The target is UPF0122 protein GX939_01455 from a Clostridiaceae bacterium.

Target sequence: MNEVQVQMQDDRTRWCLLLDYYGALLSRQQHEALKHYVEDDLSLSEIGDLLKISRQGVHDLIRRATCRLSSYEERLGLVQRDQEMYDTLCHASRALDEGEHDVVERDLQTLAHIIGLGTLKLI

Starting binder: PISRRERRRIANFELLFDLLRRSGRQGNDRTARSTARLLERLFRESFGGPSPEKREQAREVLELLRSGADDDEIERAFAELMAQ

The two are predicted to dock like this:
Amino acid sequence: MNEVQVQMQDDRTRWCLLLDYYGALLSRQQHEALKHYVEDDLSLSEIGDLLKISRQGVHDLIRRATCRLSSYEERLGLVQRDQEMYDTLCHASRALDEGEHDVVERDLQTLAHIIGLGTLKLI
Amino acid sequence: PISRRERRRIANFELLFDLLRRSGRQGNDRTARSTARLLERLFRESFGGPSPEKREQAREVLELLRSGADDDEIERAFAELMAQ
Repeated sequence: MNEVQVQMQDDRTRWCLLLDYYGALLSRQQHEALKHYVEDDLSLSEIGDLLKISRQGVHDLIRRATCRLSSYEERLGLVQRDQEMYDTLCHASRALDEGEHDVVERDLQTLAHIIGLGTLKLI
Repeated sequence: PISRRERRRIANFELLFDLLRRSGRQGNDRTARSTARLLERLFRESFGGPSPEKREQAREVLELLRSGADDDEIERAFAELMAQ
């Protein structure tokens, strides 16, 4: 309990983000248990009452859910991909403001790689 | 309320549209064409699913981008697509 509670408080925003990306890949109970814990701020006992399982069962569901979410992001990288795209677009926007057209072109090549186009033929 | 994932998707589309508009106003045809191609690919990946209505709406946005339509017309068509 203590380890899960400490970890959840430190990473709450990240677990909410991973749930938005990968929650559909969890079992229903894993999704509901983790969502209640990180988004609704319910205790393990309160979640157990809602799901009609023991407090230990909730702990096991949350542990498995966080493990699966971490594994999905390690394998698929969708959060990182979207973040890299956003950072690159912001960088390109600033570069265009400053007239740094070679930087903008480099950023467009980076974006092409992120979305799977490979080397741009658009040039 | 929309998800954090969807907010990031919308933000990325808005930044790409802004980059297209600004490069077009500056006469930077190379940047504008490259940005339009990236938008086209992103639309196909995001809206190429089984819904015939969404596919047609996405195709209309893509047609406007390729034809060089007015930025306000493009933004209106995109807003209609995202409203669903």

All structures here, and every judgment of whether a mutation strengthens, weakens or preserves binding, are computed rather than measured.

## Step 1: R4P+R22E+R41T

Is the R4P+R22E+R41T variant predicted to bind the target worse? Yes, worse, so the starting design remains the reference, the best design so far. In helix 1, the binder's R22 hydrogen-bonds to the target's S93 and forms a salt bridge with D97. Glutamate loses these bonds and puts a negative charge beside D97. Proline at 4 gives up the salt bridge to the target's D20, while T41 in helix 2 still rests against the target's I115 and L117. Either lost bridge could matter.

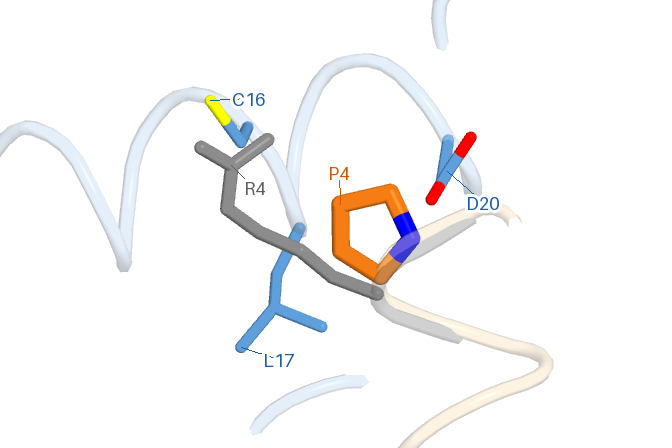
R4P beside the target's C16, L17 and D20, with the old side chain gray, the new one orange and target residues blue. The close-ups each come from a single predicted structure, whose polar contacts are dashed; the text goes by what most predictions agree on, which may be fewer bonds.

## Step 2: R22I+Q26F+R30L

How is binding expected to shift, if at all, with R22I+Q26F+R30L? Sharply downward, with no reliable placement on the target. Isoleucine and leucine cannot make the salt bridges that R22 and R30 form with the target's D97 and E105. Phenylalanine adds bulk where Q26 only grazes the target's L96 and H101. The three effects cannot be separated.

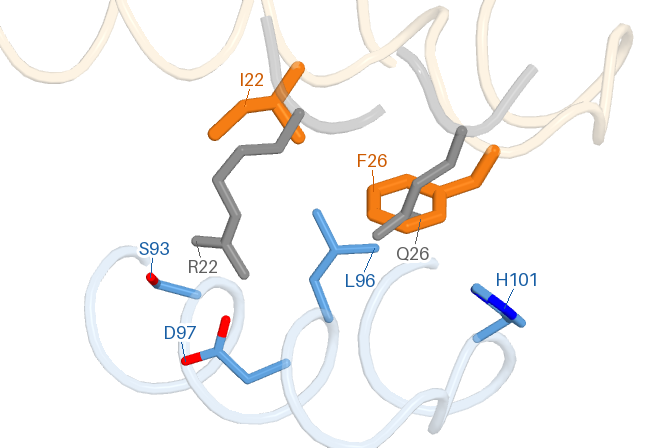
R22I and Q26F, overlaid on the reference pose, near the target's S93, L96, D97 and H101.

## Step 3: S3D+R5K+Q26N

Is S3D+R5K+Q26N a stronger predicted binder than the reference? No, weaker. S3, in the loop before helix 1, lies against the target's D20, and aspartate there brings like charges together. That repulsion is a plausible cause, since K5 keeps arginine's contact with the target's Y21 and N26 loses only a faint touch on its H101.

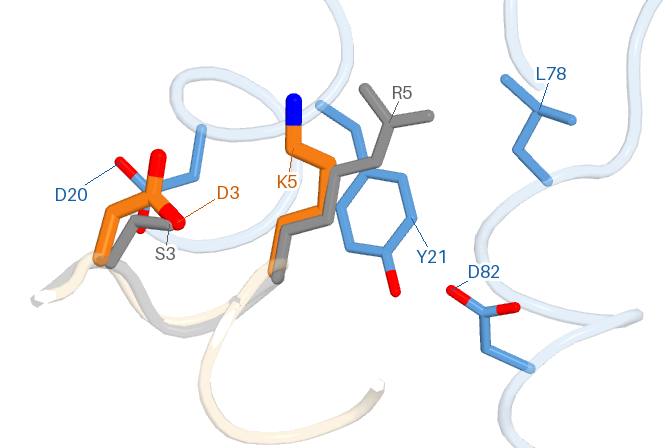
R5K and S3D with the target's D20 and Y21.

## Step 4: R9M+R30K

Does modelled binding survive R9M+R30K intact? Yes, and it improves, making this variant the reference. Position 9 in helix 1 has no lasting contact with the target as either residue. In helix 2, K30 keeps the positive charge but only brushes the target's E105, where arginine made a salt bridge. The contacts do not explain the gain.

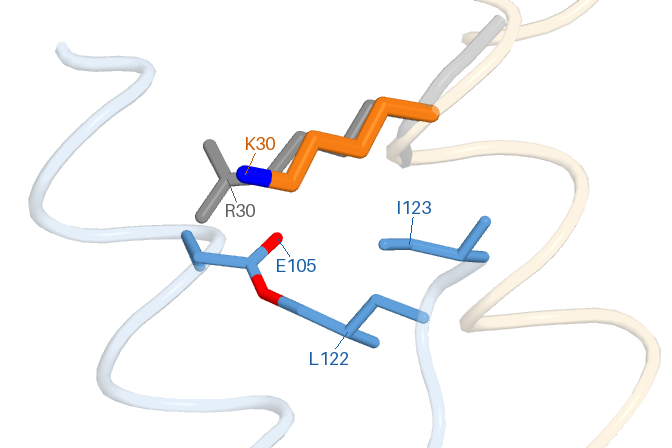
R30K near the target's E105, L122 and I123.

## Step 5: R5N+S34Q

Were the binder to carry R5N+S34Q, how would it fare against the reference? It is predicted to do far worse, and the model cannot dock it with confidence. R5 lays its long side chain against the target's Y21, which the shorter asparagine may not reach. S34 in helix 2 sits just off the target's E105 and L108, where glutamine may need more room than there is.

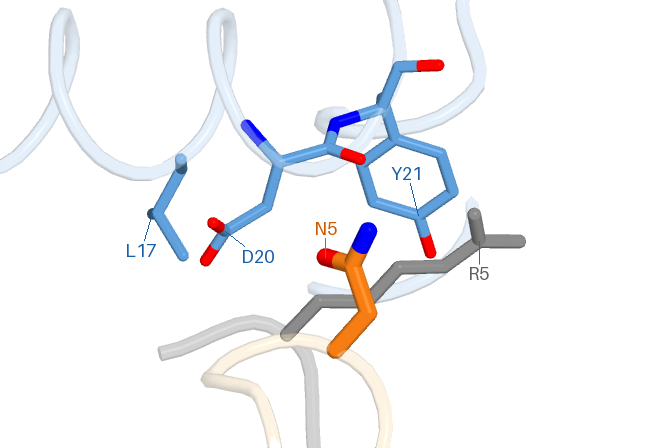
R5N beside the target's L17, D20 and Y21.

## Step 6: L16P+L38F

Is L16P+L38F expected to bind worse? Yes, far worse, with no dependable bound arrangement. The binder's L16 touches the target's L89 from the middle of helix 1, where proline would interrupt the backbone hydrogen bonds. L38 in helix 2 nestles among the target's L108, L111 and A112, and a rigid aromatic ring may fit that surface poorly. Either mutation could be enough.

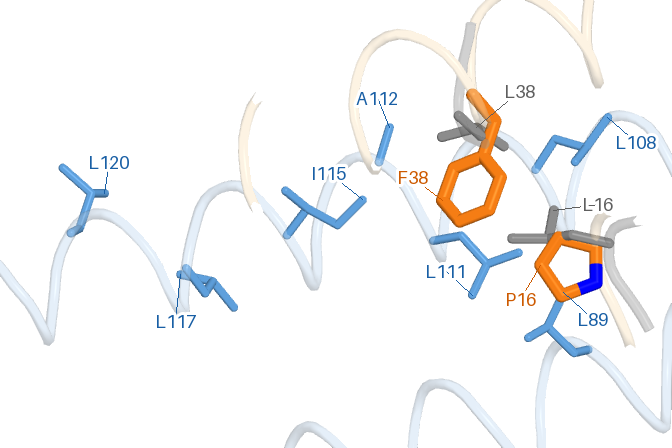
L38F and L16P among the target's L89, L108, L111, A112 and I115.

## Step 7: R5N+R37V+L42S

Which way does R5N+R37V+L42S move predicted binding? Steeply down, and the binder's placement becomes uncertain. L42 in helix 2 covers the target's M85 and I115, a greasy patch that small, polar serine would leave exposed. R37 has no consistent contact to lose. R5N also appears in step 5, which makes it a suspect, although neither step tests it alone.

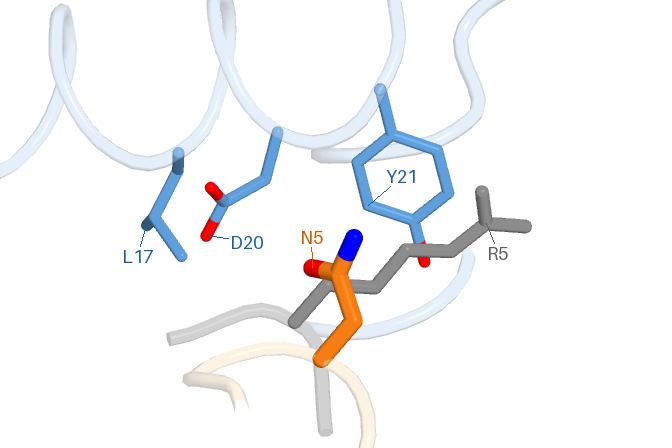
R5N with the target's L17, D20 and Y21 around it.

## Step 8: R8V+Q26F

Does R8V+Q26F bind more strongly than the reference in the model? No, much more weakly. From helix 1, R8 leans on the target's L17 and hydrogen-bonds to its Q83. Valine does neither and only skims the target's Y21 and D82. F26 touches the target's L96 just as glutamine does. The visible loss is at position 8, but Q26F is shared with the large drop in step 2, so the blame stays open.

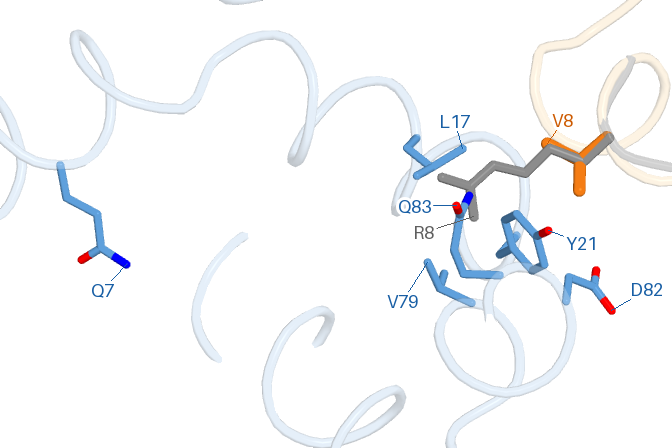
R8V near the target's L17, Y21, D82 and Q83.

## Step 9: R5Q+Q26M+R41H

Does predicted binding come through R5Q+Q26M+R41H intact? Yes, about unchanged, and the reference stays. Q5 still meets the target's Y21, so a positive charge does not seem essential there. Flexible M26 keeps the contact with the target's L96. H41 retains the target's I115, adds a hydrogen bond to its backbone and reaches L117, without a net benefit.

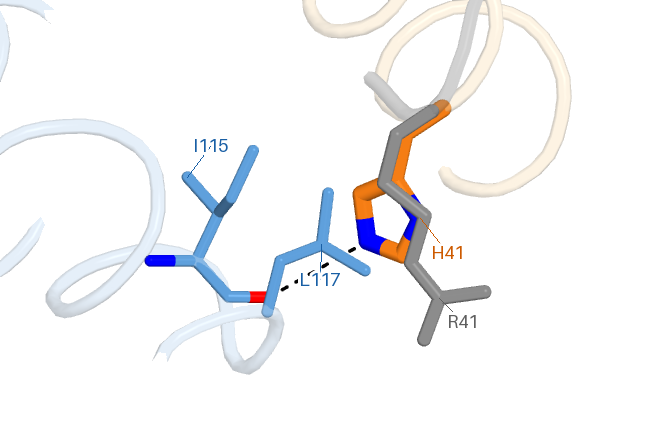
R41H against the target's I115 and L117.

## Step 10: R4M+R41V

How would a binder carrying R4M+R41V be expected to fare? About on par with the reference, which stays. M4 keeps the contacts with the target's C16 and L17 and adds T13. The hydrogen bond to the target's D20 also survives, as it comes from the binder's backbone. V41 hardly reaches the target's I115, and the binder's N12 slips off M85. Neither arginine appears indispensable.

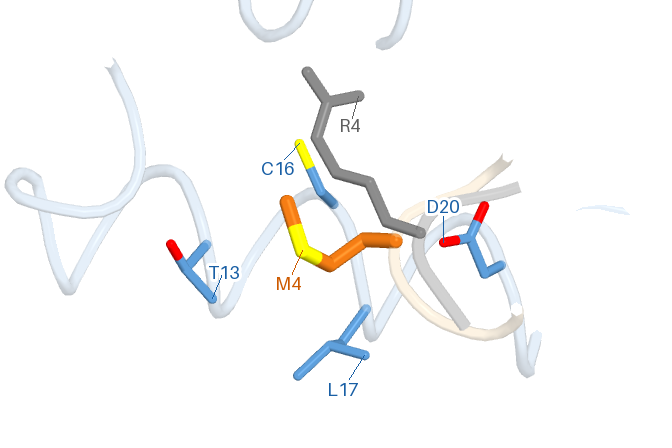
R4M beside the target's T13, C16, L17 and D20.

## Step 11: R4P+L19I+R22E

Is R4P+L19I+R22E going to bind worse, by prediction? Yes, far worse. E22 still touches the target's L96 but loses arginine's bonds to S93 and D97. In helix 1, I19 extends its contact from the target's L96 to A92 and S93. P4 has no amide hydrogen to offer the target's D20, and the backbone of R5 takes over that bond. Every replacement of R22 so far accompanies a decline, suggesting that its polar bonds matter.

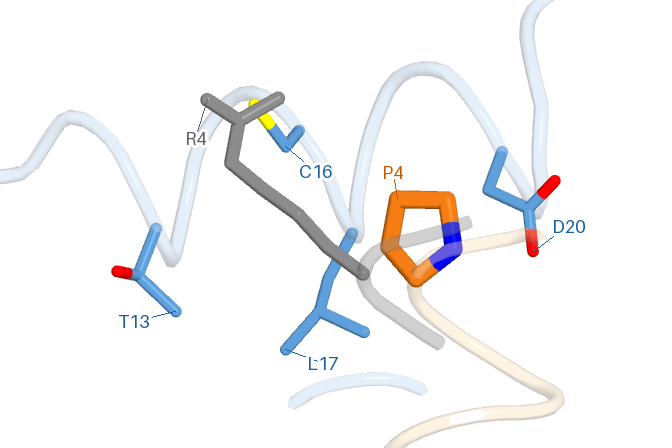
R4P with the target's T13, C16, L17 and D20.

## Step 12: N12I+L19I+E45Q

What happens to computed binding with N12I+L19I+E45Q? It shifts upward, and this becomes the reference. Position 12 in helix 1 faces the target's M85, Y86 and L89. Isoleucine keeps those neighbors and probably suits their nonpolar surface better than asparagine does. I19 touches the target's L96 as leucine did. In helix 2, Q45 trades a salt bridge with the target's R81 for hydrogen bonds to R81 and the backbone of I115. No single mutation can claim the gain.

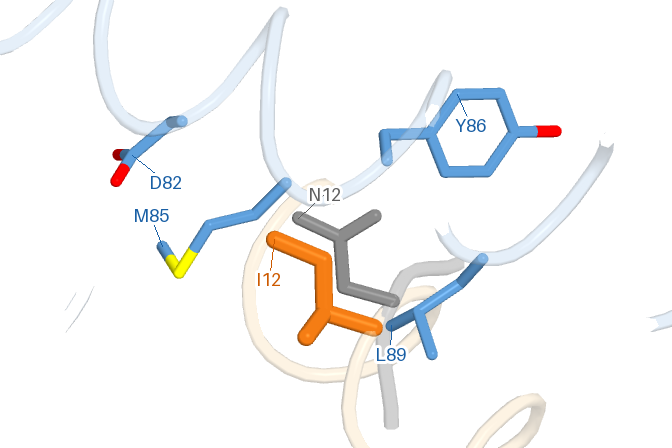
N12I against the target's M85, Y86 and L89.

## Step 13: R4P+R21Y+R41T

Is R4P+R21Y+R41T predicted to be stronger than the reference? No, roughly equivalent, so it is not kept. P4 loses arginine's bonds to the target's D20, but S3 and the backbone of R5 now hydrogen-bond to that residue, perhaps compensating. The binder's position 21 stays clear of the target, and T41 touches the target's I115 and L117. R4P and R41T are tolerated here, which points to R22E as the likely trouble in step 1.

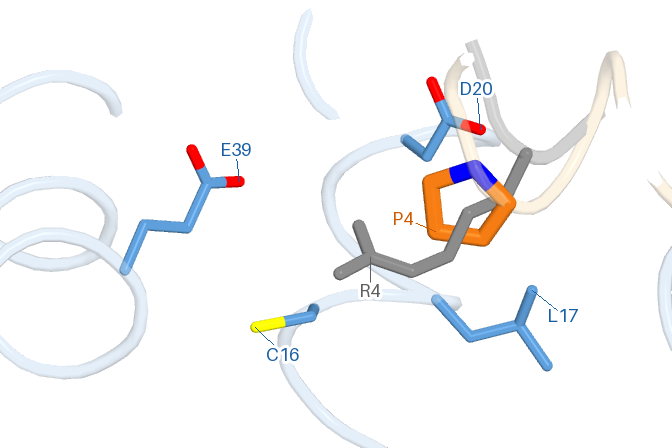
R4P near the target's C16, L17 and D20.

## Step 14: R4P+T31I+S34A

Does expected binding hold up under R4P+T31I+S34A? Yes, and it improves, so all three mutations enter the reference. In helix 2, T31 only grazes the target, whereas the more hydrophobic I31 settles against its H101 and V104. A34 stays small and favors a helix, lightly touching the target's L108, L120 and L122. K30 gains a salt bridge with the target's E105. Proline is easily accommodated at the start of helix 1, and S3 and R5 again bond to the target's D20. Since R4P brings no gain in step 13, the helix 2 pair is the likelier source.

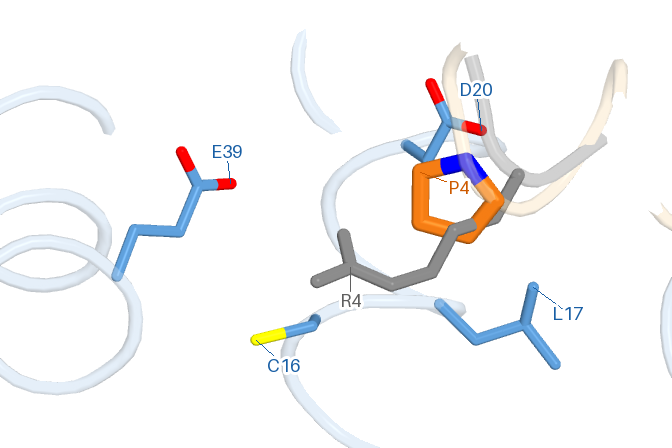
R4P and the target's C16, L17 and D20.

## Step 15: A11V+L15Y+A34F

With A11V+L15Y+A34F, how would the binder compare with the reference? The prediction is far worse. In helix 1, V11 keeps the contact with the target's Y86, and Y15 spreads beyond Y86 and L89 to C90 and S93. F34 presses against the target's L108 and Q109, while the binder's Q45 loses its hydrogen bond to R81. All three side chains grow, so crowding is a reasonable inference, and it agrees with the result for glutamine at 34.

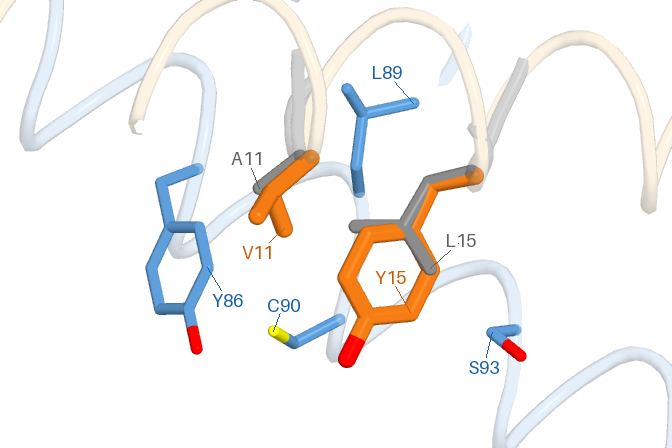
L15Y and A11V against the target's Y86, L89, C90 and S93.

## Step 16: R8T+K30L+R41V

Is R8T+K30L+R41V modelled to bind worse? No, about equally, and the reference stays. T8 loses the hydrogen bond to the target's Q83. L30 gives up the salt bridge with the target's E105 but keeps L122, and V41 keeps the target's I115 and L117 without the hydrogen bond to the backbone of G116. These polar bonds seem dispensable in this design, which casts further suspicion on Q26F in step 8.

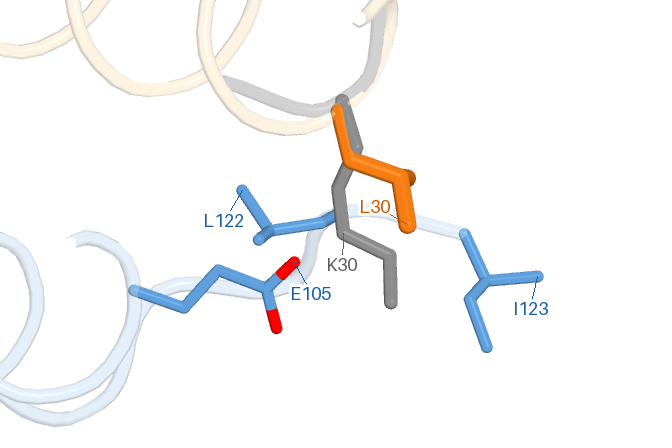
K30L near the target's E105, L122 and I123.

## What the predictions favor

The best design comes from step 14 and is predicted to bind far better than the start, with a confidently modelled interface. It carries R4P+R9M+N12I+L19I+R30K+T31I+S34A+E45Q.

Final sequence: PISPRERRMIAIFELLFDILRRSGRQGNDKIARATARLLERLFRQSFGGPSPEKREQAREVLELLRSGADDDEIERAFAELMAQ

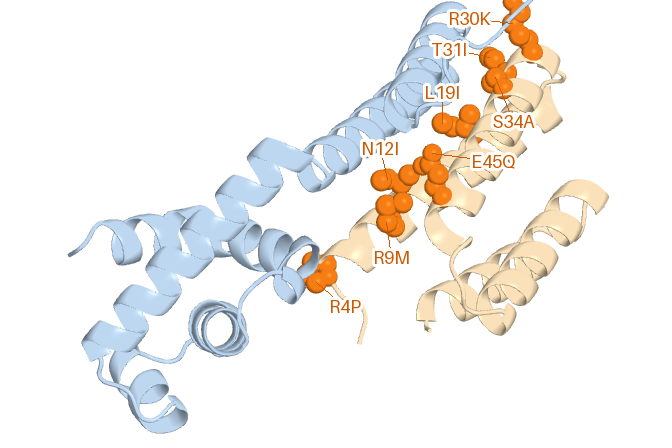
The whole final complex, with the target pale blue, the binder pale orange and side chains that differ from the start as orange spheres.

The predictions favor a core of aliphatic side chains on both binder helices. In helix 1, A11, I12, L15, L16 and I19 cover the target's M85, Y86, L89 and A92. In helix 2, I31 meets the target's H101 and V104, and L38 lies among its L108, L111, A112, I115 and L120. Position 34 does best small.

Among polar residues, R22 has the strongest case for staying, with its bonds to the target's S93 and D97. The target's D20 is well served by hydrogen bonds from S3 and the backbone of R5, and neutral Q45 reaches the target's R81 and the backbone of I115. Binder positions 4, 8, 30 and 41 can accept uncharged replacements.

The predictions disfavor acidic residues at binder positions 3 and 22, aromatic bulk at 15, 26, 34 and 38, proline within helix 1 at 16, asparagine at 5 and serine at 42. Each was tried only alongside other mutations, so these cautions remain inferences.